A binder for this site on anaphase-promoting complex subunit 10 must cover strands and loops where polar groups lie among scattered hydrophobic side chains. The chemical problem is to bury nonpolar surface while compensating the polar groups for the water they lose.

The target sequence is: MATPSKTPPGADPKQLERTGTVREIGSQAVWSLSSCKPGFGMDQLRDDNLETYWQSDGSQPHLVNIQFRRRTTVKMLCIYADYKSDESYTPSKISVRVGNNFHNLQEIRQLEMVEPSGWIHISLLNQRTNEPISTFMIQIAVLANHQNGRDTHMRQIKVYTPVEESSIGKYPRCTTVDFMMYRTIR

The starting binder, a helical miniprotein of 65 residues, is: SEEDEENFFIVSNLLAYYLYLKKEGGGSPEALASRVREMERLSASDSPIMRRMRAILRAHGLINN

The two are predicted to dock like this:
Amino acid sequence: MATPSKTPPGADPKQLERTGTVREIGSQAVWSLSSCKPGFGMDQLRDDNLETYWQSDGSQPHLVNIQFRRRTTVKMLCIYADYKSDESYTPSKISVRVGNNFHNLQEIRQLEMVEPSGWIHISLLNQRTNEPISTFMIQIAVLANHQNGRDTHMRQIKVYTPVEESSIGKYPRCTTVDFMMYRTIR
Amino acid sequence: SEEDEENFFIVSNLLAYYLYLKKEGGGSPEALASRVREMERLSASDSPIMRRMRAILRAHGLINN
């Protein structure tokens, strides 16, 4: 019987940002953690530094709550996990829930990771319609770690919205700026 | 203001989650303290809706003002 294949890393999400098709929107949200060790909290999850990490300090499931001020379209989450570095702190099973508030969350994804070694892309597209979700809140729950570890590490979390390419919304406001230039030369 | 209404919604959700964690014996002292600071920060505006939110937080013993 073959052992399960290791979870391959996805592309660095900065490459996707450079295509102009997605935008990271986590800075627009209010974040909270179920637990953390002092100095190993939200700042470490959001600092664009893969050498720092959030470390939980409590019982499972470990929760990351991401609350938007308004209903928000979300295409994808990216998390960074590295089994070589974090061993028993490495998540092995996570659940992604969405909804209006803490009491009304619905699980939309559950995934297992086998010895991950980098970025994991979690699509939030509806699998039938291929449309991104619309939600007020996202919860990422770490249900289990490798080696039956209790506490978890995550080194970065990024939240992506699609950049709409509609002809109306994408016409540069340069039409306004260009219009002012044209008015000058008229 | 619209921002205050949005913040009322957010703080209500944070409070519900804080109370859940306290009841279950979960959460770490740092995460619980951080959440209280965030609720206080988000409710700081001098408006009727935020004064009501701060009254709720005060009733739970989370803030002094």

All structures and outcomes here are computed predictions, and none is measured. Each variant is built on, and compared with, the best design so far, called the parent.

The first substitution is asparagine 13 to serine, in the binder's first helix. Asn13 hydrogen-bonds to target Gln67 and the Phe102 backbone, and touches Asn101. The predicted effect on binding is strongly unfavorable. No reliable complex emerges, probably because serine is too short to bridge these partners.

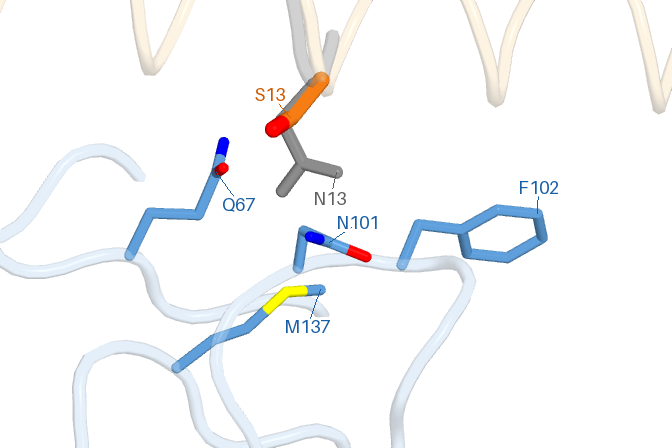
Asparagine 13 (gray) to serine (orange), laid onto the parent's pose, with target Gln67, Asn101, Phe102 and Met137 in blue. In every panel, a dashed line is a polar contact in that particular model; the text goes by what most predictions agree on, which may be fewer bonds.

In the second helix, alanine 31 to methionine accompanies leucine 42 to tyrosine. The original residues touch target Ser35 and Val30, respectively. The pair pushes predicted binding downward. Both contacts persist and Tyr42 hydrogen-bonds to target Arg69, but binder Ser28 loses its hold on target Ser35 and Cys36. The added bulk may displace the binder's loop.

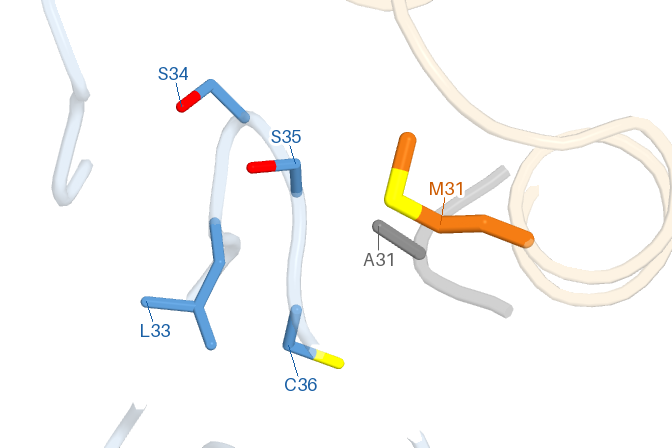
Alanine 31 to methionine, beside target Leu33 through Cys36.

Leucine 14 to asparagine and tyrosine 20 to isoleucine both alter the first helix. Leu14 grazes target Val30, Ser32 and Gln67, while Tyr20 rests on target Phe102. Built into the parent, the substitutions greatly loosen modelled binding. The binder has no dependable placement, and lost nonpolar packing at either position could be responsible.

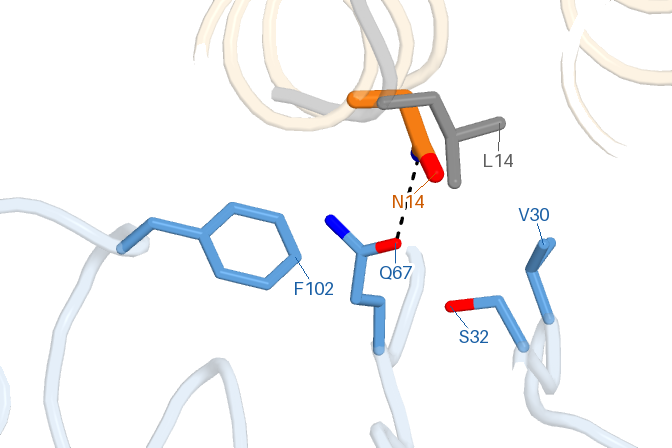
Leucine 14 to asparagine, with target Val30, Ser32, Gln67 and Phe102.

The next variant combines glutamate 2 to glutamine with isoleucine 10 to leucine, also in the first helix. Glu2 makes no lasting contact, whereas Ile10 lies against target Val30 and Arg69. Predicted binding strength is lower than the parent's. Gln2 stays uninvolved, and Leu10 trades target Val30 for Gln67, suggesting that side-chain shape matters here.

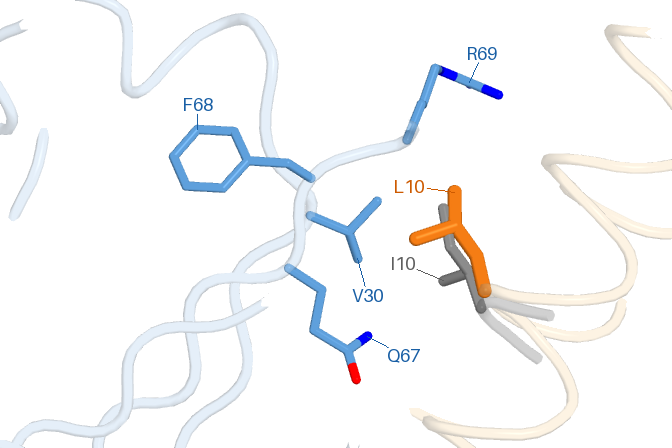
Isoleucine 10 to leucine, with target Val30 and Gln67 through Arg69.

Glutamate 38 to leucine changes a second-helix residue that contacts target Val30. If tested, this variant is expected to fall far behind the parent. It yields no trustworthy pose, which the original contact does not explain, since leucine ordinarily suits a valine neighbor.

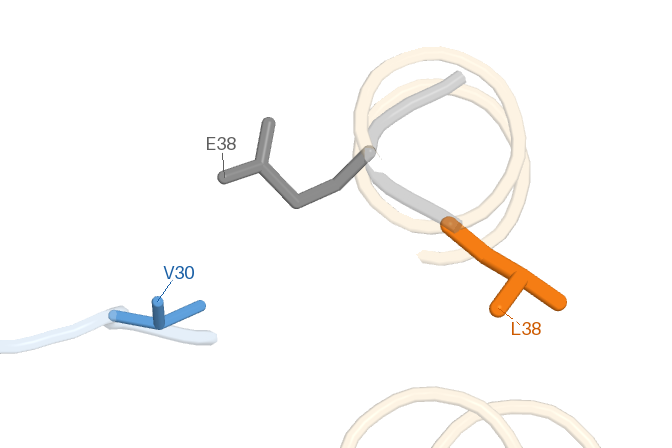
Glutamate 38 to leucine, laid onto the parent's pose beside target Val30.

Serine 28 to threonine lies in the binder's loop, where serine touches target Ser35 and Asp57 and hydrogen-bonds to the Cys36 backbone. The computed effect on binding is unfavorable. The docking becomes uncertain, perhaps because the extra methyl group crowds this close approach.

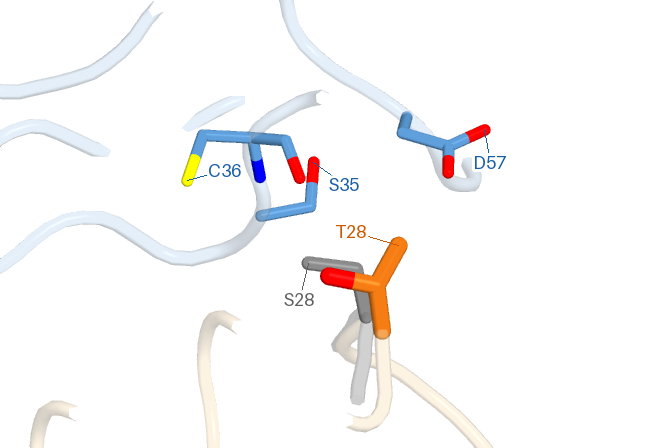
Serine 28 to threonine, laid onto the parent's pose, with target Ser35, Cys36 and Asp57.

Serine 28 to asparagine alters the same loop position, together with leucine 21 to tyrosine, at a first-helix contact with target Ser34. The combination drives predicted binding sharply downward. No clear binding mode remains. Asparagine may fit the loop poorly, although its effect cannot be separated from tyrosine's.

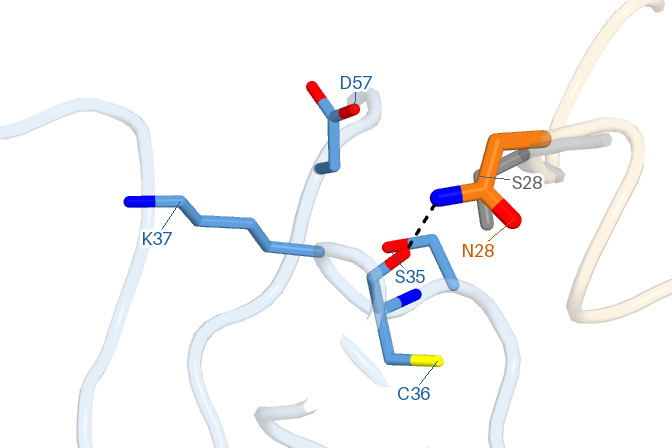
Serine 28 to asparagine, with target Ser35, Cys36, Lys37 and Asp57.

Leucine 21 to tyrosine is next paired with arginine 35 to glutamate. Leu21 meets target Ser34, and Arg35, in the second helix, hydrogen-bonds to the backbone of target Leu33. Introduced into the parent, the pair severely weakens modelled binding. The complex is unresolved. Glutamate cannot donate arginine's hydrogen bond, but the charge reversal or the tyrosine could also be the cause.

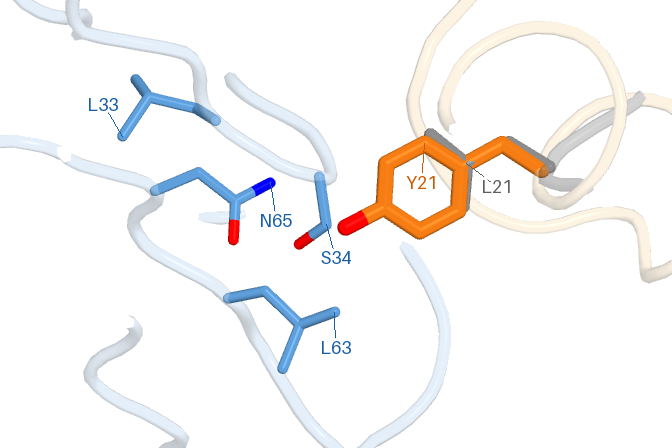
Leucine 21 to tyrosine, laid onto the parent's pose, with target Leu33, Ser34, Leu63 and Asn65.

Phenylalanine 9 to arginine replaces a first-helix ring that leans on target Phe136. Predicted binding strength is far higher than the parent's, and this variant becomes the new parent. Arg9 keeps that contact and hydrogen-bonds to the backbone of target Phe68 and Arg69, while binder Ile10 gains contact with target Gln67. Arginine's long stem probably preserves the packing as its tip satisfies backbone carbonyls.

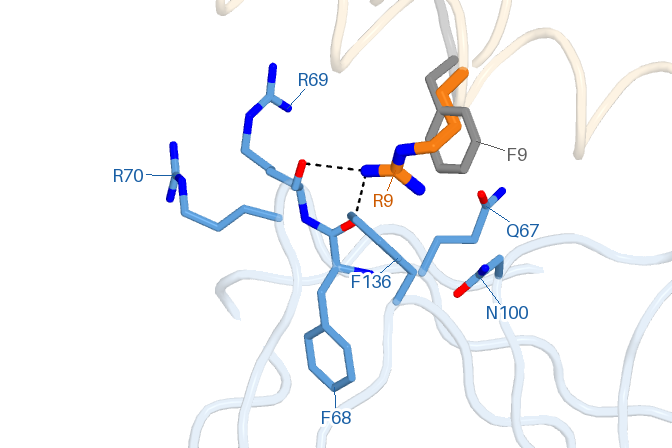
Phenylalanine 9 to arginine, with target Gln67 through Arg70, Asn100 and Phe136.

Isoleucine 10 to leucine is now made alone. In this parent, Ile10 sits against target Val30, Gln67 and Arg69, and its backbone hydrogen-bonds to Gln67. In a test, the variant is expected to trail far behind. Leu10 loses that bond, and both it and binder Leu42 lose contact with target Val30. Isoleucine's branching near the backbone apparently fits better.

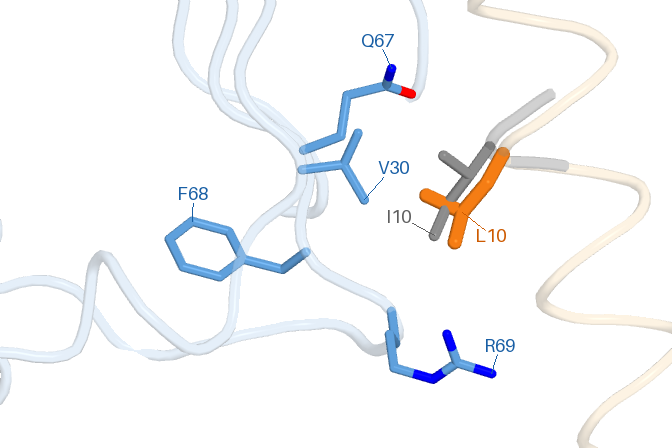
Isoleucine 10 to leucine, among target Val30, Gln67, Phe68 and Arg69.

Isoleucine 10 to arginine alters the same set of contacts. Its predicted effect on binding is highly unfavorable. No convincing complex forms, plausibly because a long, positive side chain replaces compact packing next to target Arg69.

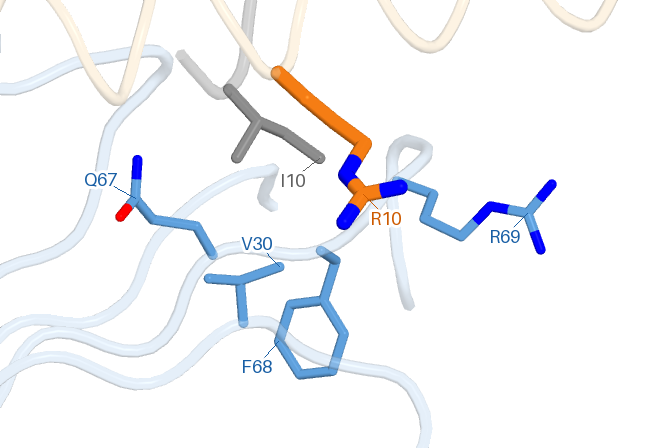
Isoleucine 10 to arginine, with target Val30 and Gln67 through Arg69.

Alanine 31 to tyrosine and leucine 42 to isoleucine revisit the contacts with target Ser35 and Val30. Together they move computed binding downward. Tyr31 reaches target Leu33 and Cys36, hydrogen-bonding to the Leu33 backbone, while Ile42 only brushes target Val30. Binder Ser28 again loses target Ser35 and Cys36, and Arg9 loses its bond to target Phe68. Bulk at position 31 may cost more than it adds.

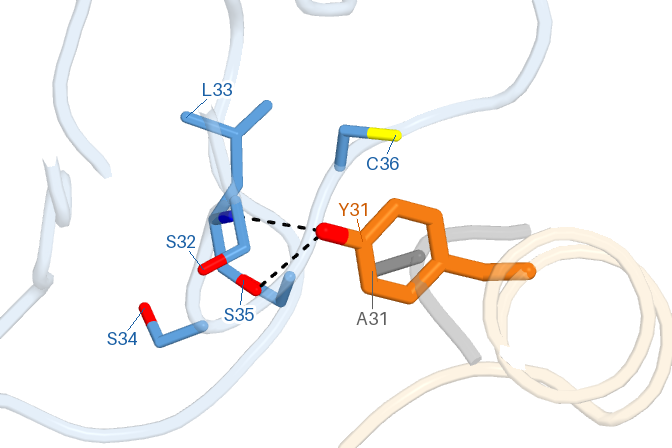
Alanine 31 to tyrosine, beside target Ser32 through Cys36.

Isoleucine 10 to tryptophan, at the contact with target Val30, Gln67 and Arg69, accompanies tyrosine 17 to glutamine. From the first helix, Tyr17 spans target Ser32 through Ser34, Leu63, Asn65 and Phe102, and hydrogen-bonds to the Ser34 backbone. Placed in the parent, these substitutions greatly loosen predicted binding. The pose is indeterminate, and either crowding by tryptophan or loss of the tyrosine ring could account for it.

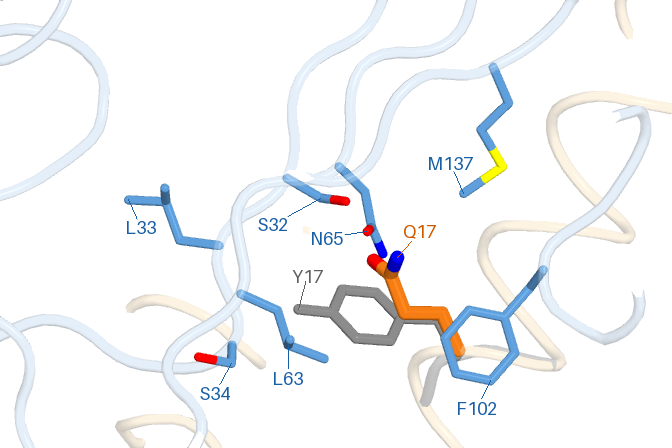
Tyrosine 17 to glutamine, laid onto the parent's pose, with target Ser32 through Ser34, Leu63, Asn65 and Phe102.

Glycine 26 to isoleucine, at a loop position without steady contacts, is combined with arginine 35 to isoleucine, at the hydrogen bond to target Leu33. Modelled binding strength is higher than the parent's, and both are carried forward. Ile26 meets target Ser59, and binder Ser28 gains a backbone-to-backbone hydrogen bond with target Ser34. Ile35 merely skims target Ser32 and Leu33. A better-seated loop may outweigh the lost arginine bond, though neither substitution is isolated.

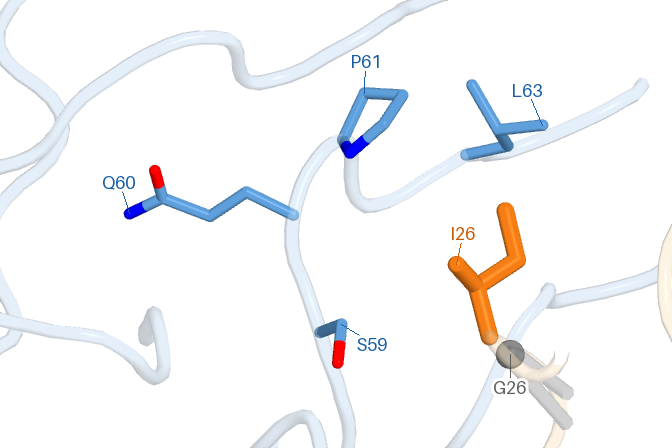
Glycine 26 to isoleucine, with target Ser59, Gln60, Pro61 and Leu63.

Leucine 21 to valine shortens the side chain facing target Ser34. If tested, it is expected to come out about level with the parent, which is retained. Val21 keeps the contact, so a smaller aliphatic group seems sufficient. Binder Tyr17 gains a hydrogen bond to the backbone of target Leu63, while binder Ser28 loses its bond to target Ser34.

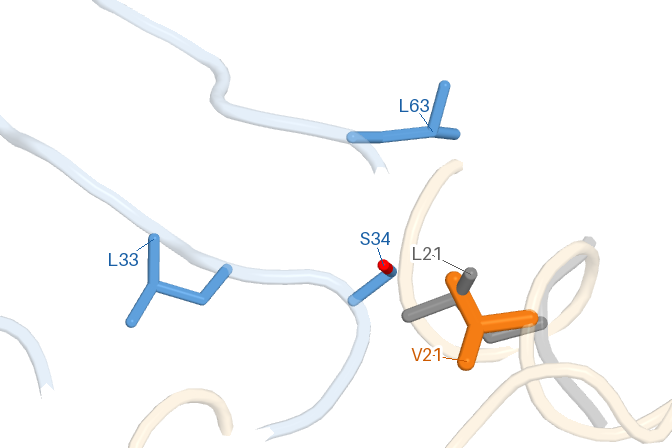
Leucine 21 to valine, with target Leu33, Ser34 and Leu63.

Tyrosine 17 to phenylalanine comes with glutamate 30 to phenylalanine. Tyr17 covers the patch around target Leu63 and bonds to the Ser34 backbone, while Glu30, in the second helix, touches target Cys36 and Pro38. The predicted effect on binding is favorable, and the variant becomes the parent. Phe17 keeps the broad packing without the hydrogen bond, and Phe30 retains glutamate's partners. A ring probably suits cysteine and proline better than a carboxylate does, but either substitution could supply the gain.

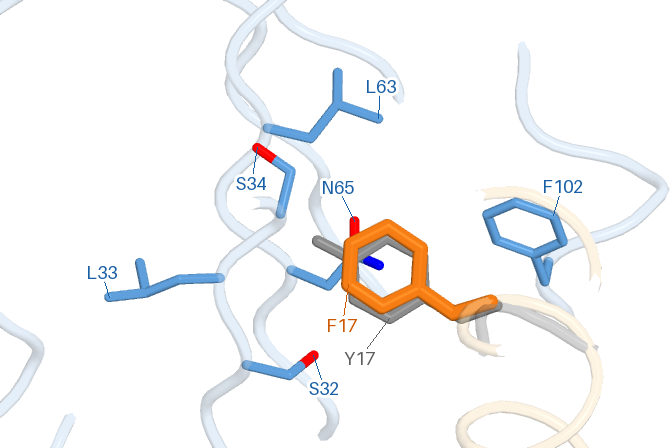
Tyrosine 17 to phenylalanine, with target Ser32 through Ser34, Leu63, Asn65 and Phe102.

Asparagine 13 to alanine and leucine 21 to tyrosine alter, respectively, the bridge between target Gln67 and Phe102 and the contact with target Ser34. They shift predicted binding downward. Tyr21 adds packing against target Leu63 and a hydrogen bond to Asn65, whereas Ala13 scarcely reaches target Gln67 and Met137. Losing asparagine's hydrogen bonds is the likelier cause.

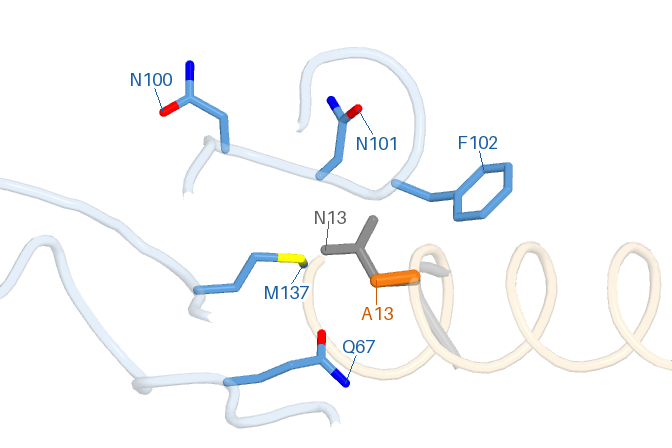
Asparagine 13 to alanine, with target Gln67, Asn100 through Phe102 and Met137.

Asparagine 13 to lysine changes the same bridge, while phenylalanine 17 to valine replaces the ring spanning target Ser32, Leu63 and their neighbors. Engineered into the parent, the pair greatly weakens computed binding. Lys13 bonds instead to the backbone of target Asn100, and Val17 retains only target Asn65 and Phe102. Binder Arg9 loses its hydrogen bonds and packing, suggesting that the first helix shifts.

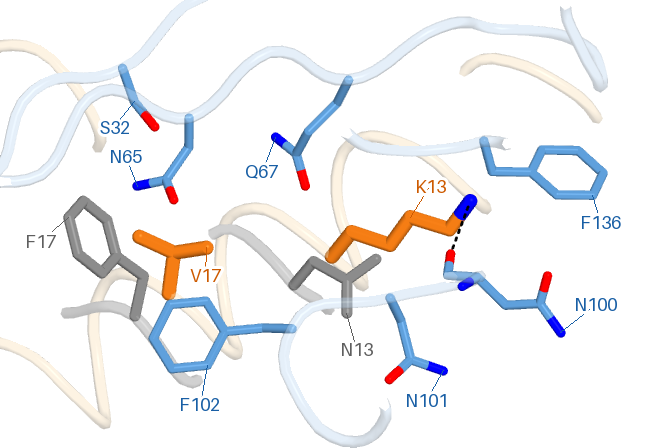
Phenylalanine 17 to valine and asparagine 13 to lysine, with target Ser32, Asn65, Gln67, Asn100 through Phe102 and Phe136.

The best design overall carries Arg9, Phe17, Ile26, Phe30 and Ile35, and is predicted to bind far better than the start. Its sequence is: SEEDEENFRIVSNLLAFYLYLKKEGIGSPFALASIVREMERLSASDSPIMRRMRAILRAHGLINN

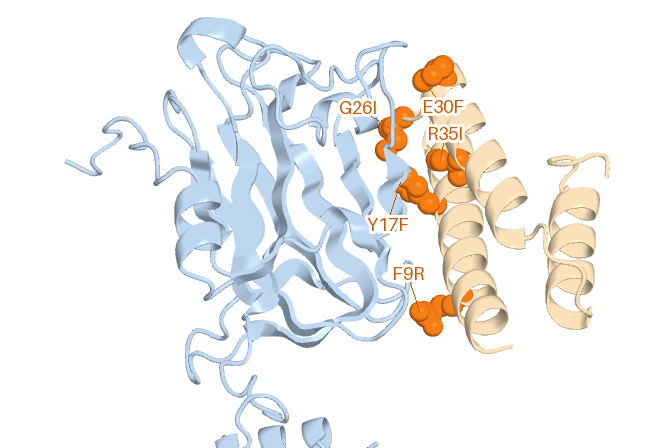
The final complex, with the target pale blue, the binder pale orange and side chains that differ from the start as orange spheres.

The predictions favor a first helix that combines hydrogen bonding with closely fitted packing. Arginine at binder position 9 reaches the backbone of target Phe68 and Arg69, and isoleucine at 10 fits against target Val30. Asparagine at 13 links target Gln67 to Phe102, and an aromatic ring at 17, with no need for a hydroxyl, covers the patch around target Leu63. Position 21 accepts leucine or valine, while serine at 28 and glutamate at 38 are best retained. Hydrophobic residues at 26, 30 and 35 also appear favorable, although that evidence comes only from paired substitutions.

The predictions disfavor leucine or arginine at binder position 10 and any of the replacements tried for Asn13 or Ser28. Paired substitutions further caution against losing the ring at 17, adding bulk at 31 while changing Leu42, and replacing Leu14 and Tyr20 together. New contacts seem to offer little on this target when they come at the expense of those made by binder Arg9, Asn13 and Ser28.